Mutating a nanobody against an M67 family metallopeptidase

The target is an M67 family metallopeptidase from Govania unica, or possibly one domain of it. The site centres on a helix and its neighbouring loops, and mixes nonpolar patches with charged side chains. The binder is a 122-residue nanobody. All structures and binding effects described here come from computation, and none has been measured in a laboratory.

Target sequence: MTLSLSLSDRQQIAEAAQAAFPQECCGLLIGTDGRVNRVVAARNLRAEPDRFELDPALHLKIQRELRGTAERVIGHYHSHPNGHALPSQVDLAEAYDPGLVWVIAATDGQAVEIAAFEFDGTEFKALALTP

Starting nanobody: EVQLQASGGGFVQPGGSLRLSCAASGSTISRYSIGWFRQAPGKEREFVSAITSNGGGTSYYADSVKGRFTISRDNSKNTVYLQMNSLRAEDTATYYCAPLKFLPGQRGDGYWGQGTQVTVSS

Co-folded model of the target and the binder:
């Protein structure tokens, strides 16, 4: 299983993660099956360093803009200021949508590691990133 | 899965007040960040207010309602409230509540339920 995520989009996510440290950043992944076409940064409504909540005003705006197009919100990204690019227990407890793509950026404020996962309704499965 | 029911709408004159309720069943509302959204006929659905989960929550408001609306959570009643003061004609809409993590995709509006109608009119 693979996910196409361009180097430019990876850089945008990494910069958002660095800028938000020590809090989580988040945003939307827009594209089609297996392919991210662009990312849109979102305000994280949570101040805690171990969770996120995407700004619902942006979420609705994007869904409205995509209506009638071939693109959809295929997932979201967020960061882990704890340095682990893996789904946390909090992520698992808040995962509901099977097939949703999760991109996780781990950072200590300097270096950023990016990994991708798909939630299947029960657990996260790793996705291999391609450009 | 949590089920949410919005209620408390009605007819009110400009400058009046209403309190909407978002009652949860099937799960505990304190586990969810809850948002209020509204849609007037012929307009797109828009964000009104949200309260985050845990610890009583942090409140957020759209600019158009800030200072007039107050969102609150009563976990003992499994309910989130939206107190609407200084109502204006442009606040006329059907109001919906939903968990923020379940915001609908491109699949249509069935997720939102029936909502509750607020009409502000002389």
């Amino acid at each position: 299983m693979t996910l196409s995520l361009s180097l430019s989009d990876r850089q945008q996510i990494a910069e958002a993660a660095q800028a938000a440290f020590p809090q989580e950043c988040c945003g939307l992944l827009i594209g089609t099956d297996g392919r991210v076409n662009r990312v849109v940064a979102a305000r994280n409504l949570r101040a805690e360093p171990d969770r996120f909540e995407l700004d619902p005003a942006l979420h609705l705006k994007i869904q409205r803009e995509l209506r009638g197009t071939a693109e959809r919100v295929i997932g979201h990204y967020h960061s882990h200021p704890n340095g682990h690019a893996l789904p946390s227990q909090v992520d698992l407890a808040e995962a509901y949508d099977p097939g949703l793509v999760w991109v996780i950026a781990a950072t200590d404020g300097q270096a950023v590691e990016i990994a991708a996962f798909e939630f299947d309704g029960t657990e996260f499965k790793a996705l291999a990133l391609t450009p | 899965e949590v089920q949410l029911q919005a209620s408390g709408g009605g007819f009110v004159q400009p400058g009046g007040s209403l309190r909407l309720s978002c009652a949860a069943s099937g799960s505990t509302i304190s586990r969810y960040s809850i948002g209020w959204f509204r849609q007037a006929p012929g307009k797109e659905r828009e964000f009104v207010s949200a309260i985050t989960s845990n610890g009583g929550g942090t409140s957020y408001y759209a600019d158009s309602v800030k200072g007039r609306f107050t969102i609150s959570r009563d976990n003992s009643k499994n309910t989130v409230y939206l107190q609407m003061n200084s109502l204006r004609a442009e606040d006329t809409a059907t109001y919906y509540c939903a968990p923020l993590k379940f915001l609908p995709g491109q699949r249509g509006d069935g997720y939102w339920g029936q909502g509750t109608q607020v009409t502000v009119s002389s």

Numbering is sequential along each chain and follows no antibody scheme. At the start, the nanobody's framework lies along the target helix, with F37, F47 and W112 covering target P56, A57 and L60, and E44 forming a salt bridge to target R67. In CDR1, Y32 rests on target Y96 and S33 hydrogen-bonds to target E53. CDR2 meets target R46, while CDR3 reaches target E53, P56, H59 and Q63, among others. Mutations are always in the nanobody, and each design is compared with the parent sequence, meaning the best one so far.

The first design, S53W/L100R, is a far poorer predicted binder. In the parent, S53 of CDR2 hydrogen-bonds to target R46, and L100 of CDR3 lies against target E53 and P56. The variant cannot be placed reliably on the target. Tryptophan removes a hydroxyl and adds bulk, while arginine puts a charge on a nonpolar contact, so either could be responsible.

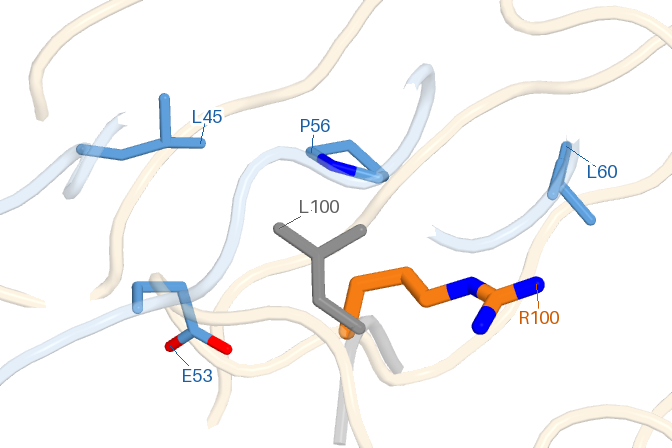
L100R overlaid on the parent's pose, with the old side chain in gray, the new one in orange and target L45, E53, P56 and L60 in blue. These views use one predicted model apiece and draw its polar contacts as dashes; the text goes by what most predictions agree on, which may be fewer bonds.

With S53R/G105P, computed binding stays about level. Nanobody R53 gives up serine's hydrogen bonds to target R46 and forms a salt bridge with target E94, plausibly an even trade. Position 105 in CDR3 only grazes target Q63, whether it is glycine or proline. The parent sequence is kept.

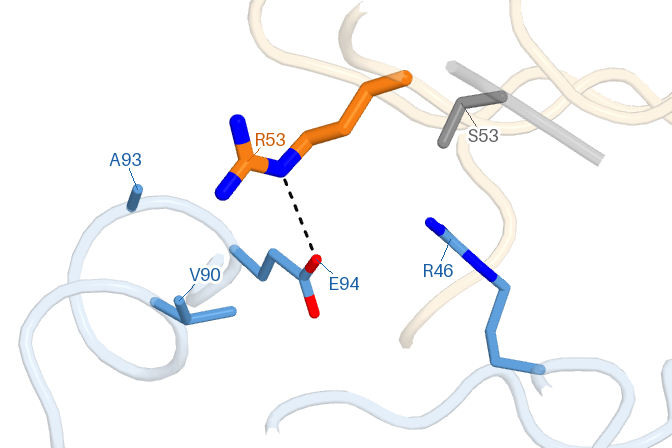
S53R beside target R46, V90, A93 and E94.

P104Y ranks far higher. The CDR3 proline offered a backbone hydrogen bond to target Q63, whereas the tyrosine packs against target H59 and H76. A large aromatic ring suits the flat histidine side chains and probably covers surface that proline could not reach. This design becomes the parent sequence.

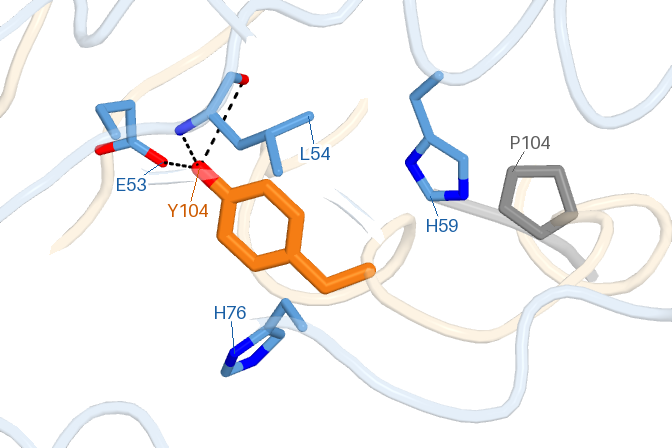
P104Y with target E53, L54, H59 and H76, the earlier nanobody overlaid on the new pose.

S33P is predicted to be very harmful. The CDR1 serine was hydrogen-bonded to target E53, and with proline there is no dependable model of the complex. Proline cannot donate a hydrogen bond and also restricts the backbone, either of which might explain the loss.

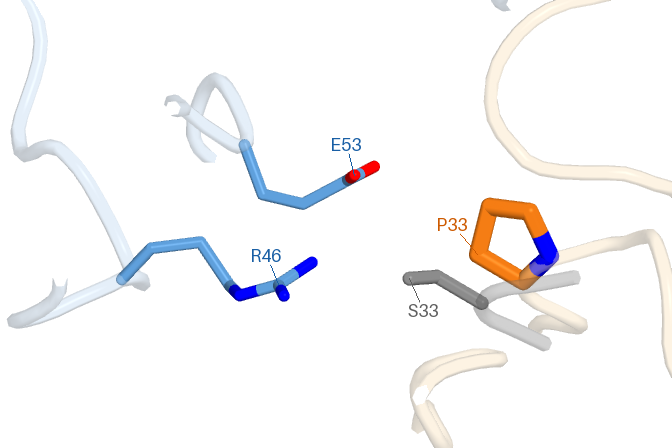
S33P near target R46 and E53.

Computed binding goes down sharply with T52D/Y104I. In CDR2, T52 lay against target R46, but the aspartate hardly reaches it despite their opposite charges. Nanobody I104 still contacts target H59 and H76 and also touches target L100. Elsewhere, nanobody K101 gains a salt bridge to target E94, and R107 meets target Y96. These gains may not make up for the lost threonine contact or aromatic ring, though the two effects cannot be separated.

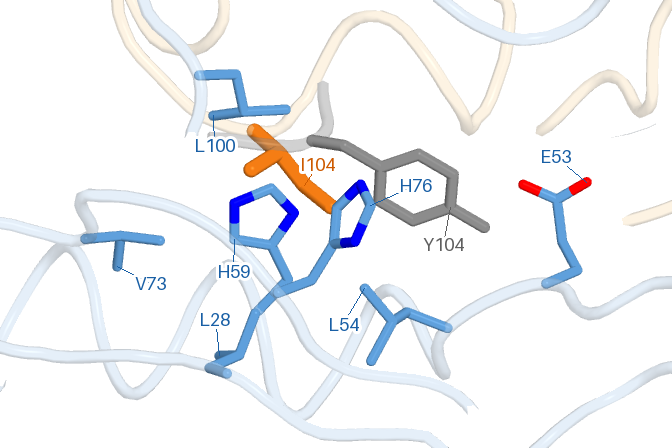
Y104I among target H59, V73, H76 and L100.

K101H is a better predicted binder. This CDR3 lysine lay along target E94 and Y96 and hydrogen-bonded to the backbone of target A93. Histidine keeps the Y96 contact and hydrogen-bonds to target D97 instead. Nanobody R31 and Y32 now engage Y96 as F102 leaves it. A compact polar ring seems to suit this loop better than a long, flexible cation, and the mutation joins the parent sequence.

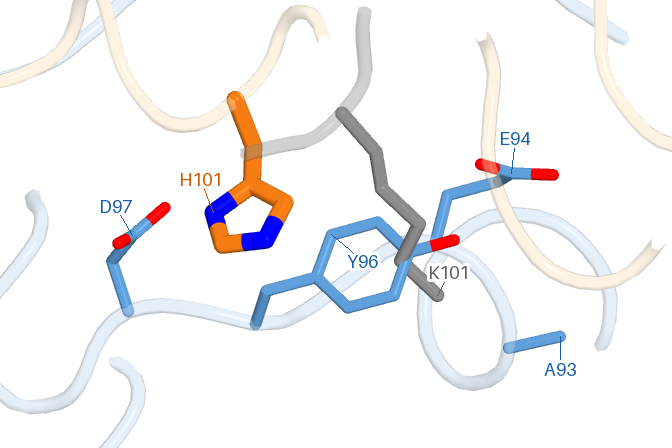
K101H alongside target A93, E94, Y96 and D97.

Y32E/H101L is expected to be a much weaker binder. Both original nanobody residues sat against target Y96, and H101 also bonded to target D97. The variant's placement is uncertain. Glutamate brings a negative charge toward an acidic loop and leucine cannot form the side-chain hydrogen bond, so both are plausible causes.

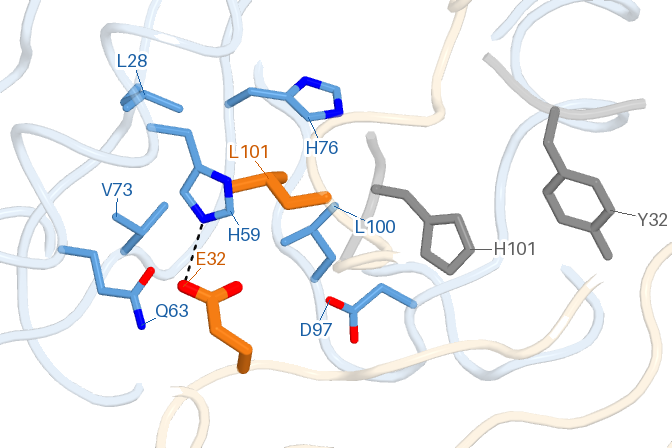
Y32E/H101L, shown with target residues including H59, H76, D97 and L100.

The design S33N/L100D ranks far lower, and no trustworthy complex emerges. Nanobody S33 and L100 both contacted target E53, with the leucine also covering target P56. Aspartate would likely repel E53, and the larger asparagine may not reproduce serine's hydrogen bond. Their shares of the loss are unknown.

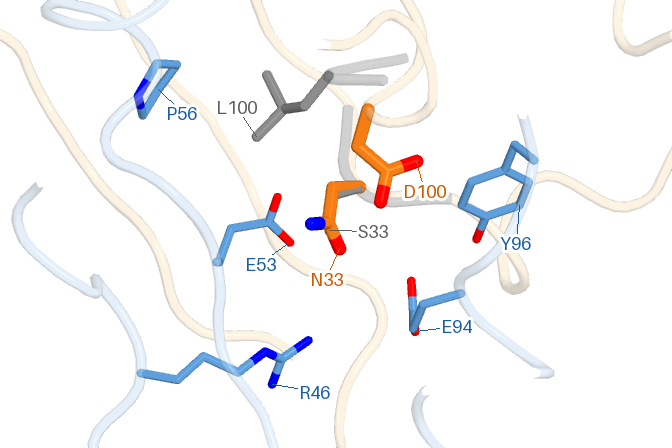
S33N/L100D overlaid on the parent's pose, near target R46, E53 and P56.

L100Y, on its own, makes computed binding fall steeply. The leucine's fit against target E53 and P56 gives way to a complex that cannot be modelled with confidence. Tyrosine is largely nonpolar too, so this position appears to care about size and shape as well as polarity.

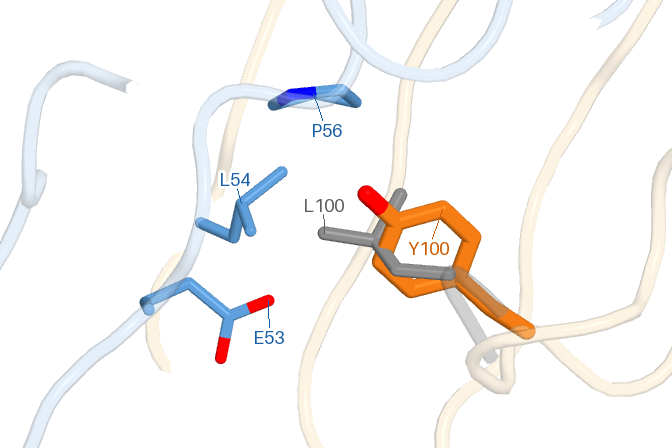
L100Y next to target E53, L54 and P56.

L103V is a much poorer predicted binder. Like the leucine, this CDR3 valine touches target P56, H59 and L60. It retains the backbone hydrogen bond to target Q63 but loses the one to H59. Nanobody Y104 gains hydrogen bonds to target E53 and L54 while leaving V73, and nanobody R31 and Y32 let go of target Y96. The shorter, β-branched side chain may reseat the loop, although the local contacts alone hardly explain so large a drop.

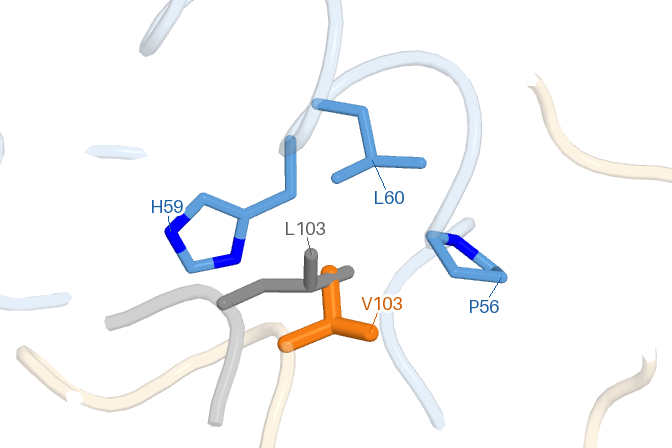
L103V against target P56, H59 and L60.

G105F/Q106N is predicted to be helpful. In CDR3, G105 only skimmed target Q63, whereas phenylalanine settles against target D97 and L100, and nanobody H101 also packs against D97. Position 106 goes from no consistent contact to brushing target Q63 and R67. The added ring is the likelier source of the gain, but neither mutation is tested alone. Both enter the parent sequence.

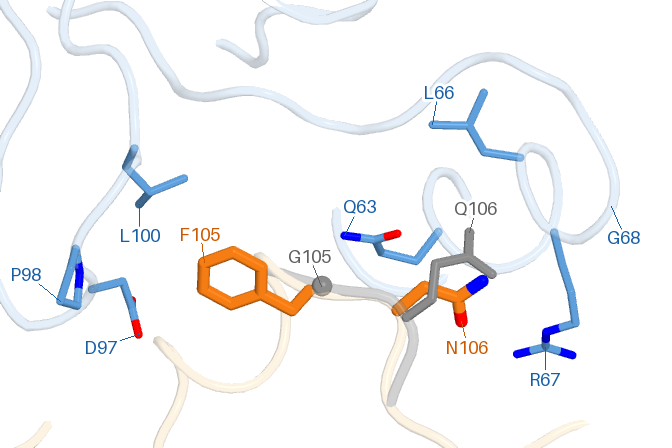
G105F/Q106N with target Q63, R67, D97 and L100.

L103R/Y104H ranks lower. Nanobody L103 had covered target P56 and H59, and Y104 had spanned target H59, V73, H76 and L100. The nanobody now shifts, with R103 lying on target Y96 and D97 and H104 making no lasting contact. Nanobody H101 also loses its hydrogen bond to D97. Together, these more polar side chains seem unable to hold CDR3 against the helix.

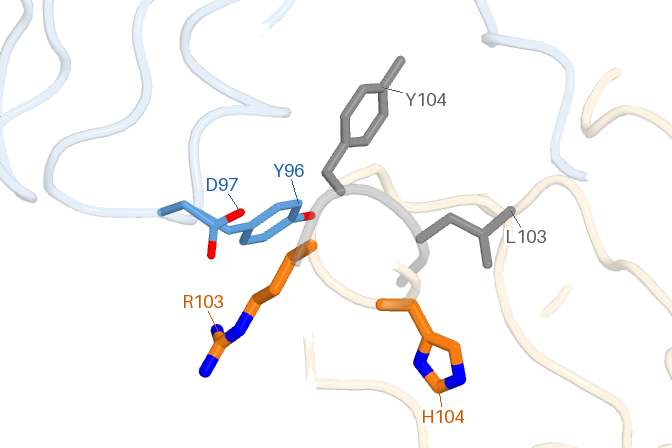
L103R/Y104H near target Y96 and D97, the parent overlaid on the new pose.

Y104P, which restores the starting residue, is expected to bind far more weakly. The backbone hydrogen bond to target Q63 survives, but the packing on target H59, V73, H76 and L100 disappears and the nanobody moves. Since the backbone bond is present with either residue, the tyrosine's value probably lies in its side chain.

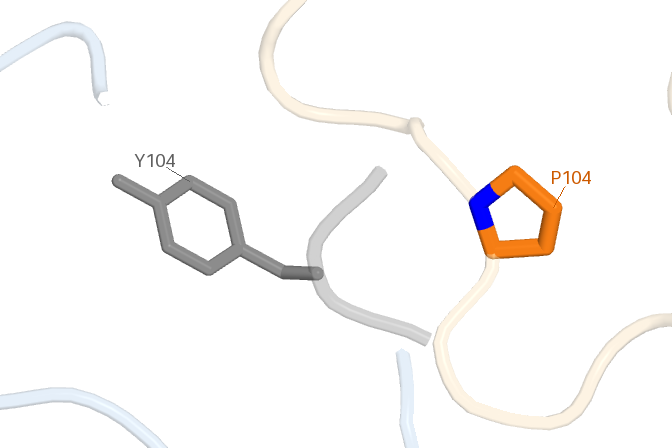
Y104P with the parent overlaid on the new pose and no target residue near enough to draw.

With L103N, computed binding goes down. Asparagine leaves the leucine's place on target P56 and H59 for target Y96 and D97, much as arginine did. The pose changes, and nanobody R31 and Y32 lose Y96. Asparagine is close to leucine in size, which suggests that nonpolar character matters here, while the valine design points to shape as well.

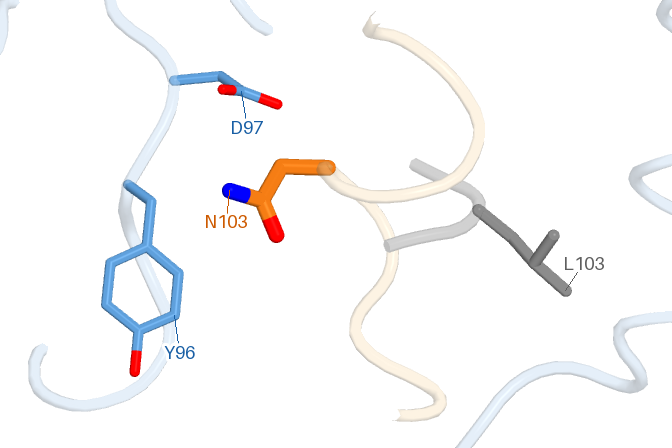
L103N near target Y96 and D97, the parent overlaid on the new pose.

R31W/H101Y is predicted to be strongly harmful. In CDR1, R31 lay against target Y96 and bonded to it through the backbone, but tryptophan finds no stable partner. Nanobody Y101 keeps Y96 yet loses histidine's packing and hydrogen bond with target D97. The bulkier rings may fit this loop poorly, though neither can be blamed alone.

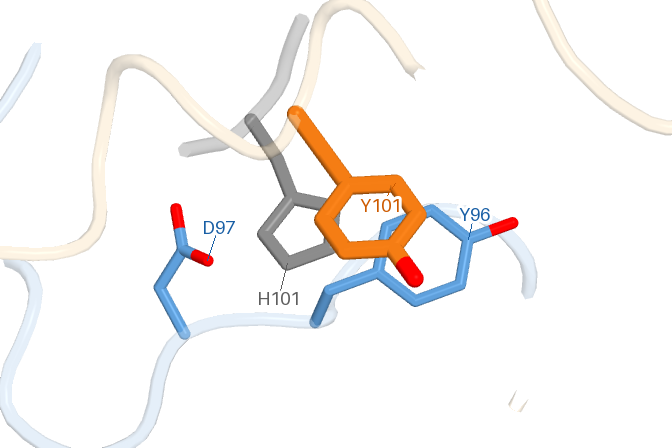
H101Y beside target Y96 and D97.

H101R ranks much lower. Arginine stays on target Y96 and forms a salt bridge with target E94, but it abandons D97, and nanobody R31 and Y32 lose their hold on Y96. Like the original lysine, this long cation turns toward E94. The salt bridge appears to be worth less than the arrangement histidine supports.

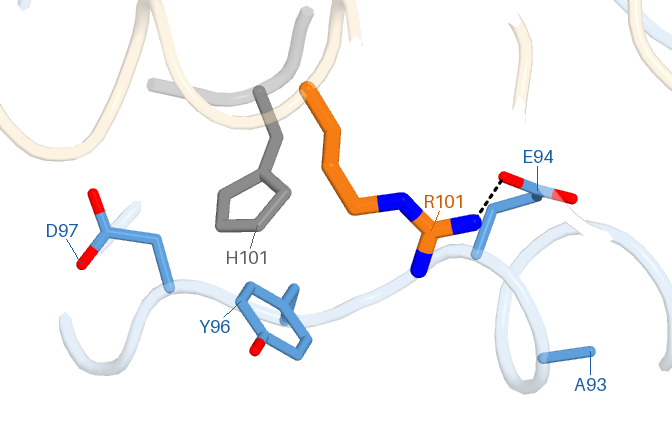
H101R with target A93, E94, Y96 and D97.

L100G gives a far poorer predicted binder. Glycine removes the side chain that rested on target E53 and P56, and the nanobody no longer has a well-defined position. A gap at the interface and a looser CDR3 are both possible reasons. With tyrosine also disfavored, leucine seems to be about the size this spot accepts.

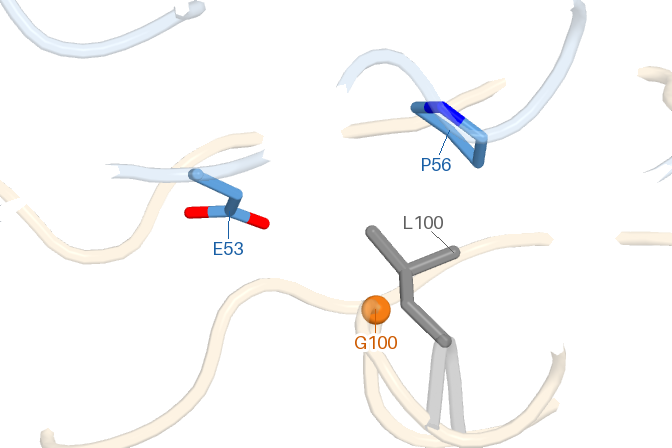
L100G facing target E53 and P56.

The best design overall is P104Y/K101H/G105F/Q106N, with all its mutations in CDR3. It is expected to be a much stronger binder than the starting nanobody, and its interface is modelled with confidence.

Final nanobody: EVQLQASGGGFVQPGGSLRLSCAASGSTISRYSIGWFRQAPGKEREFVSAITSNGGGTSYYADSVKGRFTISRDNSKNTVYLQMNSLRAEDTATYYCAPLHFLYFNRGDGYWGQGTQVTVSS

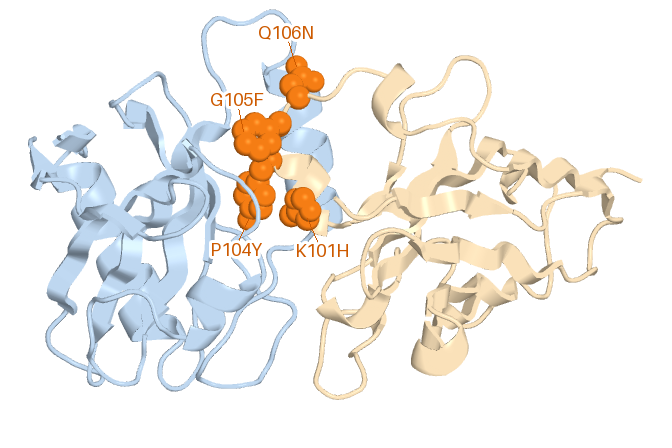
The whole final complex, with the target in pale blue, the nanobody in pale orange and the side chains that differ from the start as orange spheres.

Against this target, the predictions favor a CDR3 that combines well-fitted leucines with rings. Nanobody position 100 wants leucine against target E53 and P56, and position 103 wants leucine on target P56 and H59. Tyrosine at 104 covers target H59, V73, H76 and L100, and gives the largest predicted gain. Histidine at 101 joins target Y96 to a hydrogen bond with D97. Phenylalanine at 105 extends the packing to target D97 and L100, though its support comes only from the pairing with N106.

Around that core, the favored design keeps nanobody S33 bonded to target E53, R31 and Y32 on target Y96, T52 and S53 at target R46, and the framework along the helix. The predictions argue against glycine or tyrosine at nanobody position 100, valine or polar residues at 103, proline at 33 or 104, and long cations at 101. They also give little reason to seek a salt bridge with target E94 at the cost of existing packing and hydrogen bonds.